# Reading an antibody interface on toxin YafO

A loop tryptophan, beside a helix rich in glutamate, marks the site where this antibody Fv is modelled on its target, toxin YafO from Pasteurellaceae. All structures and binding outcomes here are computed, not measured.

Target sequence: MIYVSVNDDLINFPSIDKIAQGVAVVLETNAEIYPNFLGHYSGLDNHPLAKQYKLSKLHIALSEAELNSSSWRKPKGQSRTSNNFVVFLRHWLCPDYVRILDIIHPDAHERIDSLIPELIEKAEAQFFNLGKSQLEQLNNYKSP

Starting design: VH: EVTLKESGPALVKPTQTLTLTCTFSGFSRFQTVMAIGWIRQPPGKALEWLANIWWRSPGTYNPSLKNRLTISKDTSKNQVVLTMTNMDPVDTATYYCARKQFPFLEVWGQGTMVTVSS VL: DIQMTQSPSSLSASVGDRVTITCLASEDISNFLAWYQQKPGKAPKLLIYAADKLQSGVPSRFSGSGSGTDYTLTISSLQPEDFATYYCQQFDSSPSTFGGGTKVEIK

This is the structural model for those sequences.
Amino acid sequence: MIYVSVNDDLINFPSIDKIAQGVAVVLETNAEIYPNFLGHYSGLDNHPLAKQYKLSKLHIALSEAELNSSSWRKPKGQSRTSNNFVVFLRHWLCPDYVRILDIIHPDAHERIDSLIPELIEKAEAQFFNLGKSQLEQLNNYKSP
Amino acid sequence: EVTLKESGPALVKPTQTLTLTCTFSGFSRFQTVMAIGWIRQPPGKALEWLANIWWRSPGTYNPSLKNRLTISKDTSKNQVVLTMTNMDPVDTATYYCARKQFPFLEVWGQGTMVTVSS
Amino acid sequence: DIQMTQSPSSLSASVGDRVTITCLASEDISNFLAWYQQKPGKAPKLLIYAADKLQSGVPSRFSGSGSGTDYTLTISSLQPEDFATYYCQQFDSSPSTFGGGTKVEIK
Repeated sequence: MIYVSVNDDLINFPSIDKIAQGVAVVLETNAEIYPNFLGHYSGLDNHPLAKQYKLSKLHIALSEAELNSSSWRKPKGQSRTSNNFVVFLRHWLCPDYVRILDIIHPDAHERIDSLIPELIEKAEAQFFNLGKSQLEQLNNYKSP
Repeated sequence: EVTLKESGPALVKPTQTLTLTCTFSGFSRFQTVMAIGWIRQPPGKALEWLANIWWRSPGTYNPSLKNRLTISKDTSKNQVVLTMTNMDPVDTATYYCARKQFPFLEVWGQGTMVTVSS
Repeated sequence: DIQMTQSPSSLSASVGDRVTITCLASEDISNFLAWYQQKPGKAPKLLIYAADKLQSGVPSRFSGSGSGTDYTLTISSLQPEDFATYYCQQFDSSPSTFGGGTKVEIK
């Protein structure tokens, strides 16, 4: 079971509940099942800090135009690409707990590297610093 | 290589405010996480956590001391500053700053002894 | 606050001995535990994190074990440089708290 919480500044992001539930589905199924609005899953391994913290991304379609684009209309979820990222990581000791740190749009490819140090510091202060009982008390989303 | 050094007065009178500075080197805030903790150890006694600070997040404090503590940073000087008000002889201790990684205190400064007496 | 009770408070041992030190947490801390070594006049040094994971550069004669409330630091063959005071720290809940320490002395 994967438990997904979101950073406090994302609580009012449109459809954040559906996005967090979708991340849980992708992770629980080992990237075999994707909601139609999620796509390419990878680690951010080109950045040393992101690699150290195992920071990951999922591409996301945020509009009907993007859902209908040729880069998104693919039979396999892993083949869907966009310039919007859901950025997340797992807790360092309790890996079934996952935190969405940001949804980067537009121009995510161009912007991600400059944002990584800030996102990782927030993860340390707000998520990695939590013990098991506190992780259980977070507002966690699960697969439907 | 990360290094840290504490500085401040060796002697403080009761009721005065203690100001301690942690000066660090060997990392850039753009390439690494900056997380600094303060810990004290009274002579012959256990370690006590005081406060943490991150570069981009507010400081957190030991609840038993939070009304007396303020932690701040000065990016231009590579410094973190701890201020503790209303010092008492029971606050006599060695004060350490340490780099925090995955909530651990990975690299410690050498410590600075602070004696509180009249 | 979670209380950490270390035992023994001190022990005497010879070079080559196997040494075990225990920490008892007042509540389940789910392996959110670190072990530190401190020599007189020096800052503590991290040995073990997450209950059983060896910090880089720490000799393999040090090991950690346990779960729930009961945790153990083991030194498999005590060396002259291992005479020190050892502390555990929980970081499952705030405030993070340390055990009272175990002083390992030469016999």

Binder residues carry HC (heavy chain) or LC (light chain), and all others belong to the target. Numbering is sequential along each chain, not by an antibody scheme. Each variant is compared with the reference, the best design so far.

## The helix face and its flanks

Would HC V33A with HC P103Q likely compromise the binder's hold on YafO? Unlikely; the predicted hold stays about the same, and the starting design remains the reference.

HC Val33 rests against Leu49, Ile120, Glu121 and Glu124, whereas the smaller alanine meets Tyr53 and Ile120. HC Gln103 trades the proline's contact with Trp92 for packing against Phe128 and Asn129 and hydrogen bonds to the backbone of Phe128 and Leu130. Gains and losses may cancel.

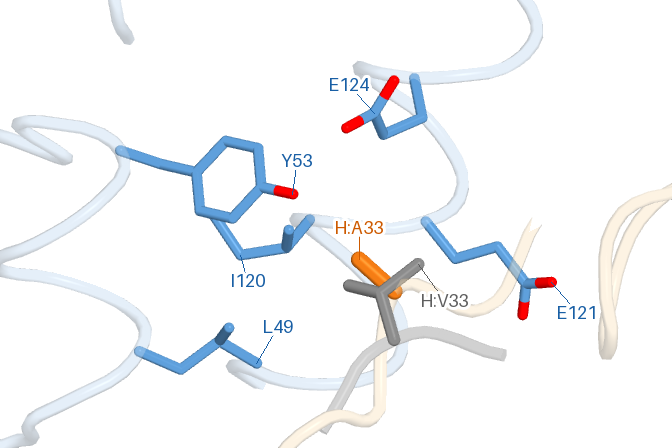
HC V33A is shown with Leu49, Tyr53, Ile120, Glu121 and Glu124, the old side chain gray, the new one orange and the target blue. Here and below, any dashes link polar atoms that lie close in one sampled model; the discussion ignores those that don't recur across predictions.

Is binding preserved, improved or reduced following HC S57W and HC Q101S? Reduced, by prediction, so neither is kept.

HC Ser57 only grazes the helix, while tryptophan lies against Lys122, Ala125 and Gln126. However, HC Ser101 loses the glutamine's light contacts with Gln52, Tyr53 and Glu124, and HC Trp54 leaves Asn129. The added bulk apparently fails to compensate.

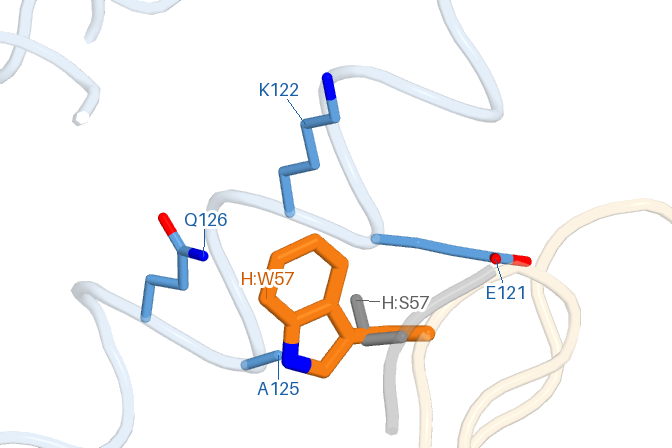
HC S57W appears beside target Glu121, Lys122, Ala125 and Gln126.

## Glu121 and the loop around Gly131

Do HC R56H and LC F32W make this a weaker binder? Yes, far weaker in the prediction, and both are dropped.

In the reference, HC Arg56 forms a salt bridge with Glu121, and LC Phe32 nestles among His91, Leu93, Cys94, Gly131 and Lys132. Histidine is shorter and mostly neutral, and tryptophan may crowd those loops. The variant cannot be placed reliably, so both explanations are conjecture.

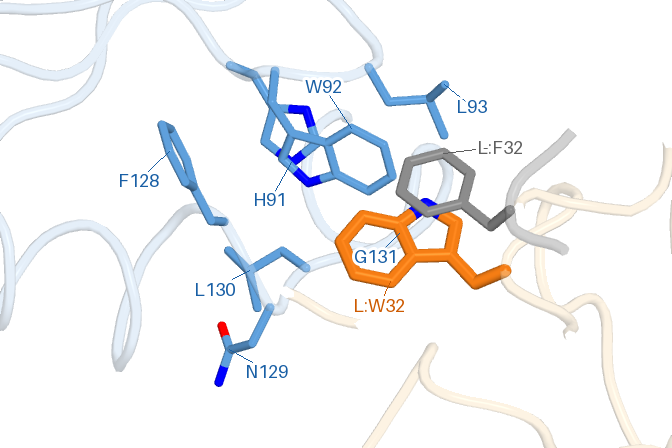
LC F32W is drawn with target His91 to Leu93 and Phe128 to Gly131.

Would HC R56D with LC D92N likely loosen the hold? Yes, the predicted loss is large, and the reference stands.

Aspartate at HC 56 would bring negative charge toward Glu118 and Glu121, plausibly replacing attraction with repulsion. LC Asp92, which hydrogen-bonds to the backbone of Gly131 and Lys132, loses its charge too. No dependable model of the complex emerges, and the two effects cannot be separated.

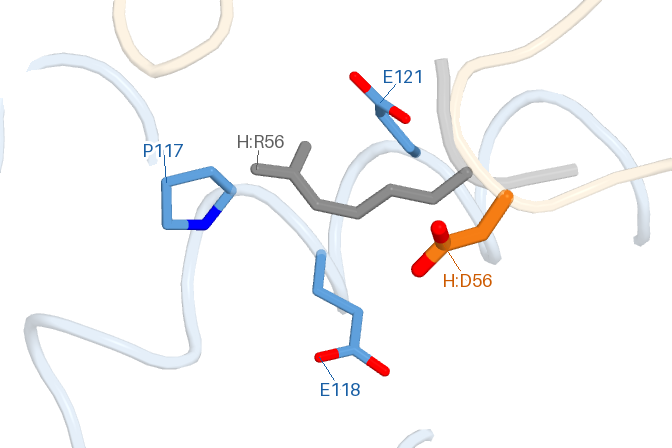
HC R56D is laid onto the earlier design's pose beside target Pro117, Glu118 and Glu121.

Is binding preserved, improved or reduced after HC S57D and LC D92G? Greatly reduced, as computed, so the pair is discarded.

Aspartate adds an acid where HC Ser57 skims Glu121 and Ala125. Glycine may slacken the LC loop that pairs with Gly131. Either could matter, but the variant's placement is too uncertain to reveal its contacts.

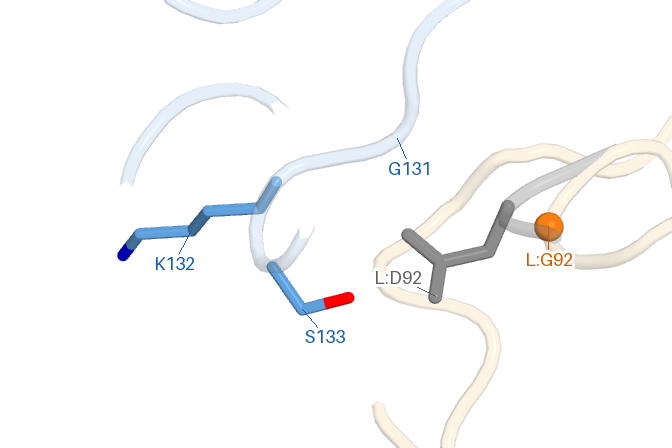
LC D92G is shown with target Gly131, Lys132 and Ser133.

## Around Trp92 and Tyr53

Might HC Q31T and LC F91V make the binder weaker? Not weaker; it is predicted to be stronger, and this variant becomes the reference.

HC 31 brushes Leu49 before and after. LC Val91 gives up the phenylalanine's packing against Trp92 and only just reaches Gly131, while the backbone of HC Phe102 gains a hydrogen bond to Glu124. A smaller side chain may let nearby loops settle, though the contacts explain the gain only partly.

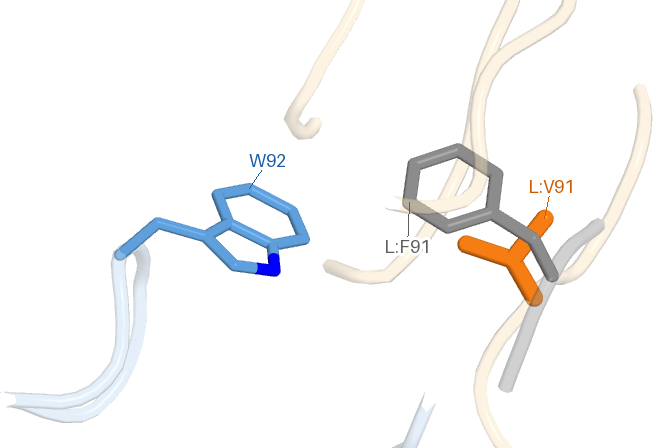
LC F91V appears next to target Trp92.

Would HC N52S with HC Q101S likely compromise the hold? Yes, the modelled hold weakens, and neither is retained.

In this reference, HC Gln101 hydrogen-bonds to Tyr53 and HC Asn52 lightly contacts Asn129. Neither serine keeps a consistent contact, and HC Lys100 loses its hydrogen bond to Asn129. Serine may simply be too short.

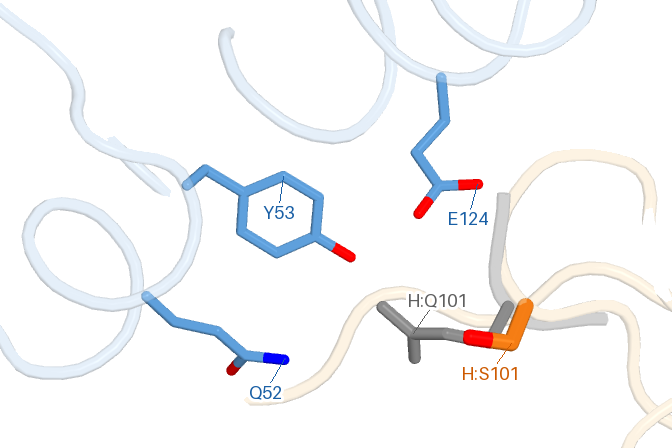
HC Q101S is drawn with target Gln52, Tyr53 and Glu124.

## The helix from Ile120 to Phe128

Is binding preserved, improved or reduced following HC S57E and HC F102K? Improved, by prediction, and both pass into the new reference.

Where serine hardly reaches, HC Glu57 lies along Glu121, Lys122 and Ala125, hydrogen-bonding to Gln126 and, through its backbone, to Glu121. These contacts may offset the like charge of Glu121 nearby. HC Lys102 loses the ring's contact with Tyr53 but keeps Trp92, Phe128 and the backbone bond to Glu124, and its charge plausibly suits the acidic helix.

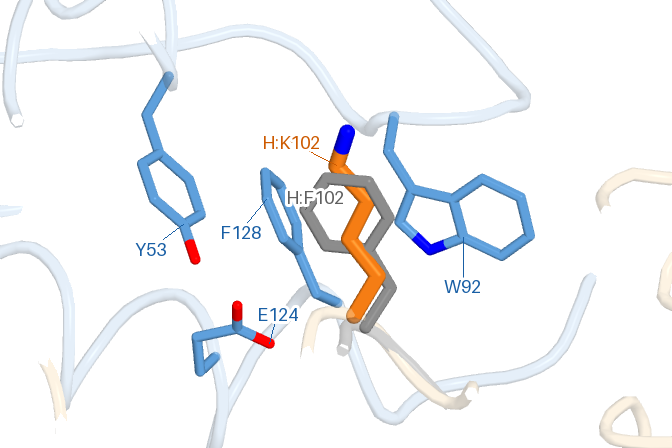
HC F102K is shown among target Tyr53, Trp92, Glu124 and Phe128.

Do HC E57A and HC Q101K make this a weaker binder? Yes, it is expected to be weaker, so the reference stays.

HC Ala57 retains only a faint touch on Ala125, losing the glutamate's packing and hydrogen bonds. The backbone of HC Trp55 also releases Glu121. HC Lys101 stays as peripheral as the glutamine, making the alanine the likelier cause, though it is not tested alone.

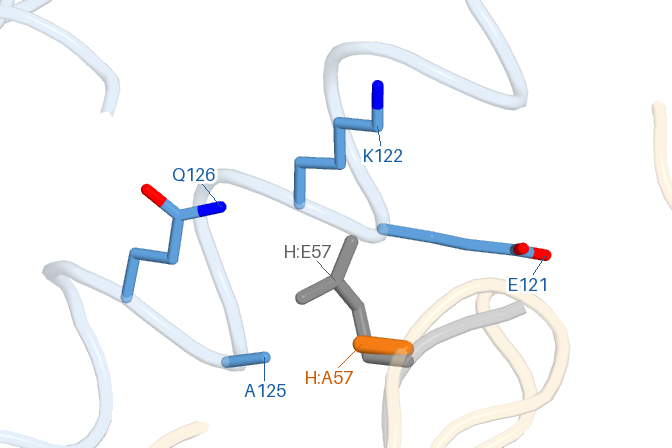
HC E57A appears with target Glu121, Lys122, Ala125 and Gln126.

Would HC K102R with LC S30Y likely compromise the hold? Unlikely; the computed hold tightens, and the reference takes on both.

HC Arg102 still lies against Trp92 and Phe128, and a salt bridge with Glu124 replaces the backbone bond. Its flat, charged tip seems suited to an acid flanked by aromatic rings. LC Tyr30 meets Lys132, as serine does, while LC Ala50 picks up Trp92 and Leu93. Either mutation may contribute.

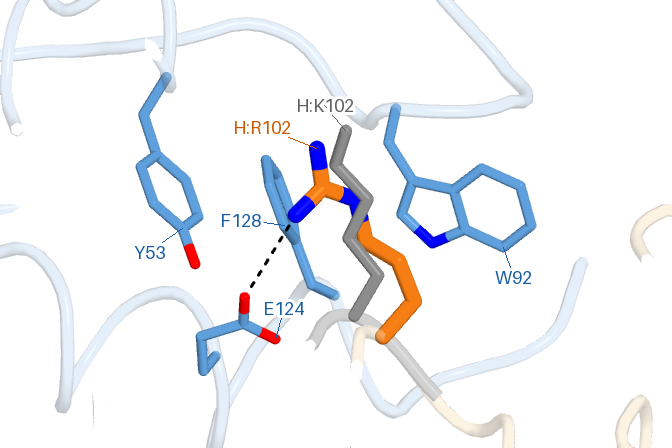
HC K102R is drawn with target Tyr53, Trp92, Glu124 and Phe128.

Is binding preserved, improved or reduced after HC V33A and HC Q101R? Roughly preserved in the prediction, leaving the reference unchanged.

The packing of HC Val33 against Tyr53, Ile120, Glu121 and Glu124 fades to glancing contact with alanine. HC Arg101 grazes only Gln52, where glutamine also skims Tyr53 and Glu124. The contacts do not explain why this costs so little.

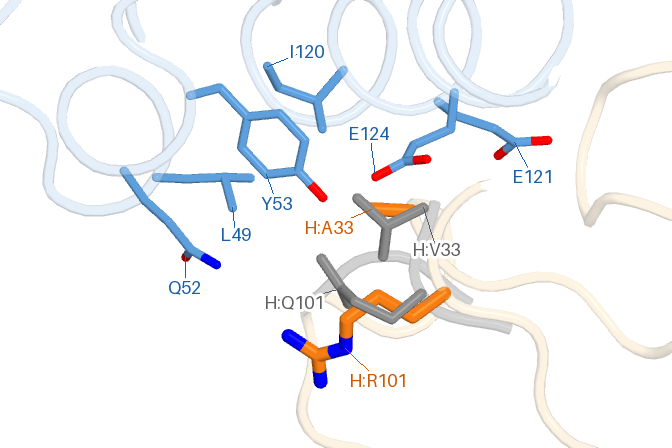
HC V33A and HC Q101R are shown with target Leu49, Gln52, Tyr53, Ile120, Glu121 and Glu124.

## From Glu118 across to Ser133

Might HC W54H and LC Y30Q make the binder weaker? Yes, much weaker as modelled, and neither is kept.

HC Trp54 spans Glu121, Ala125 and Asn129, but histidine no longer reaches Glu121. Both HC Trp55 and HC Arg56 lose their backbone hydrogen bonds to that glutamate, suggesting that the large ring braces the loop. LC Gln30 keeps contact with Lys132 and adds a hydrogen bond, though losing the tyrosine may also matter.

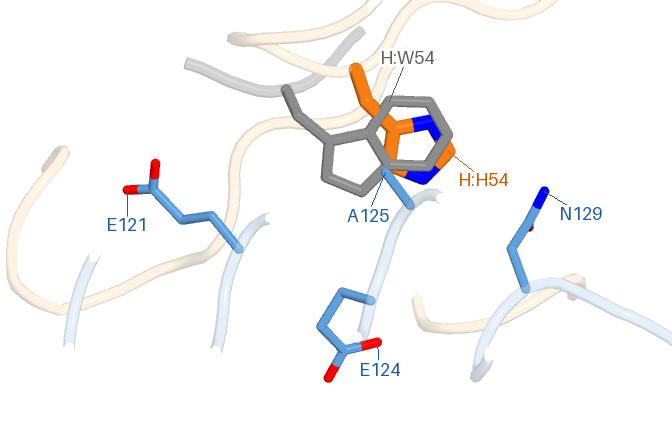
HC W54H appears beside target Glu121, Glu124, Ala125 and Asn129.

Would HC R56F with HC P103D likely loosen the hold? Yes, severely, by prediction, and the reference stands.

HC Phe56 rests against Pro117, Glu118 and Glu121 and keeps the backbone bond, but cannot form the arginine's salt bridge. HC Asp103 retains Asn129 yet loses Trp92. Hydrogen bonds from HC Glu57 to Gln126 and HC Lys100 to Asn129 also vanish, so the disruption appears widespread.

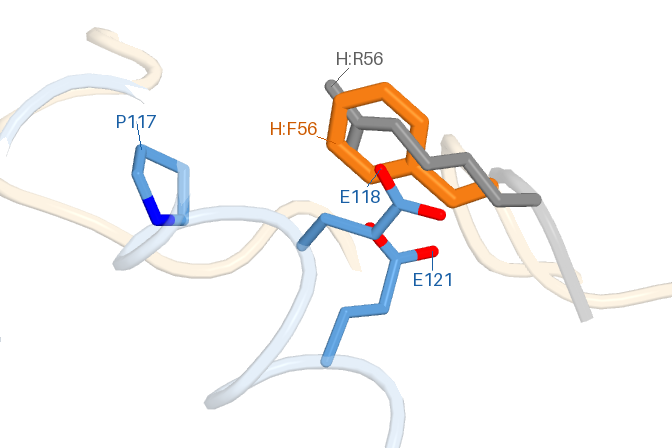
HC R56F is drawn with target Pro117, Glu118 and Glu121.

Is binding preserved, improved or reduced following LC D28N and LC Y30W? Reduced, as computed, so both are set aside.

LC Asn28 loses the aspartate's slight contact with Ser133, and LC Trp30 meets only Lys132, like tyrosine. LC Ala50 parts from Leu93, and LC Asp92 loses a hydrogen bond to the Ser133 backbone, perhaps because the light chain shifts.

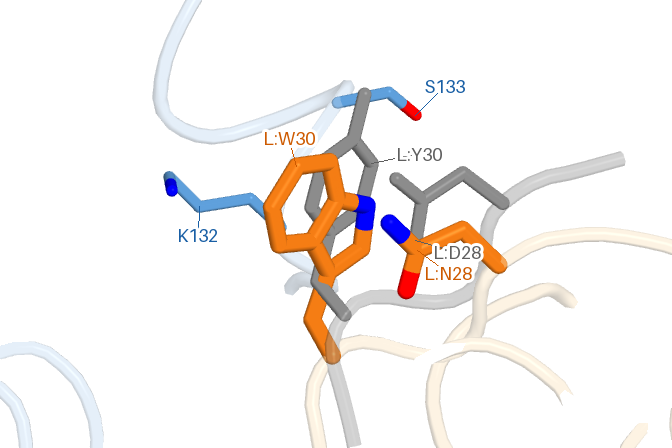
LC Y30W and LC D28N are shown with target Lys132 and Ser133.

## The whole interface

The best design carries HC Q31T, HC S57E, HC F102R (by way of lysine), LC S30Y and LC F91V. It is predicted to bind far better than the start, with a confidently modelled interface.

Final design: VH: EVTLKESGPALVKPTQTLTLTCTFSGFSRFTTVMAIGWIRQPPGKALEWLANIWWREPGTYNPSLKNRLTISKDTSKNQVVLTMTNMDPVDTATYYCARKQRPFLEVWGQGTMVTVSS VL: DIQMTQSPSSLSASVGDRVTITCLASEDIYNFLAWYQQKPGKAPKLLIYAADKLQSGVPSRFSGSGSGTDYTLTISSLQPEDFATYYCQQVDSSPSTFGGGTKVEIK

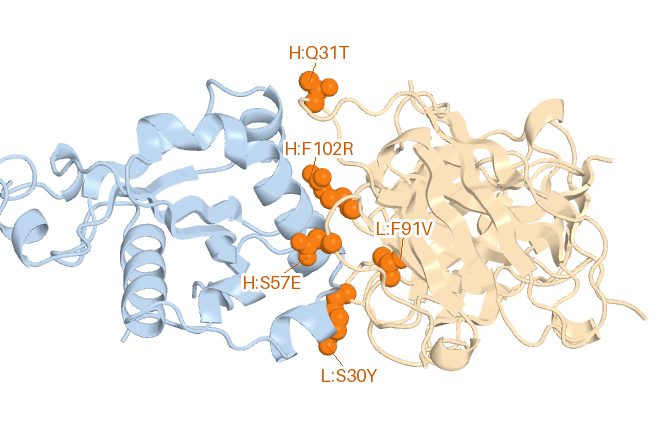
The final complex shows the target in pale blue and the binder in pale orange, with side chains that differ from the start as orange spheres.

Because mutations come in pairs, preferences at single positions remain inferences. Along the helix, the predictions favor arginines at HC 56 and HC 102 to pair with Glu121 and Glu124, tryptophan at HC 54, and glutamate at HC 57 to reach Gln126, with HC Lys100 bonding to Asn129. Around Trp92, they favor keeping the nonpolar cover of HC Pro103, HC Phe104, LC Phe32 and LC Ala50, with a compact valine at LC 91. Near Lys132, they favor tyrosine at LC 30 and a hydrogen-bonding aspartate at LC 92. HC 33 appears to tolerate alanine, and HC 103 glutamine.

The predictions disfavor removing the positive charge at HC 56, shrinking HC Trp54, replacing LC Asp92, shortening HC 101 to serine, placing aspartate at HC 57 or HC 103, and introducing tryptophan at HC 57, LC 30 or LC 32.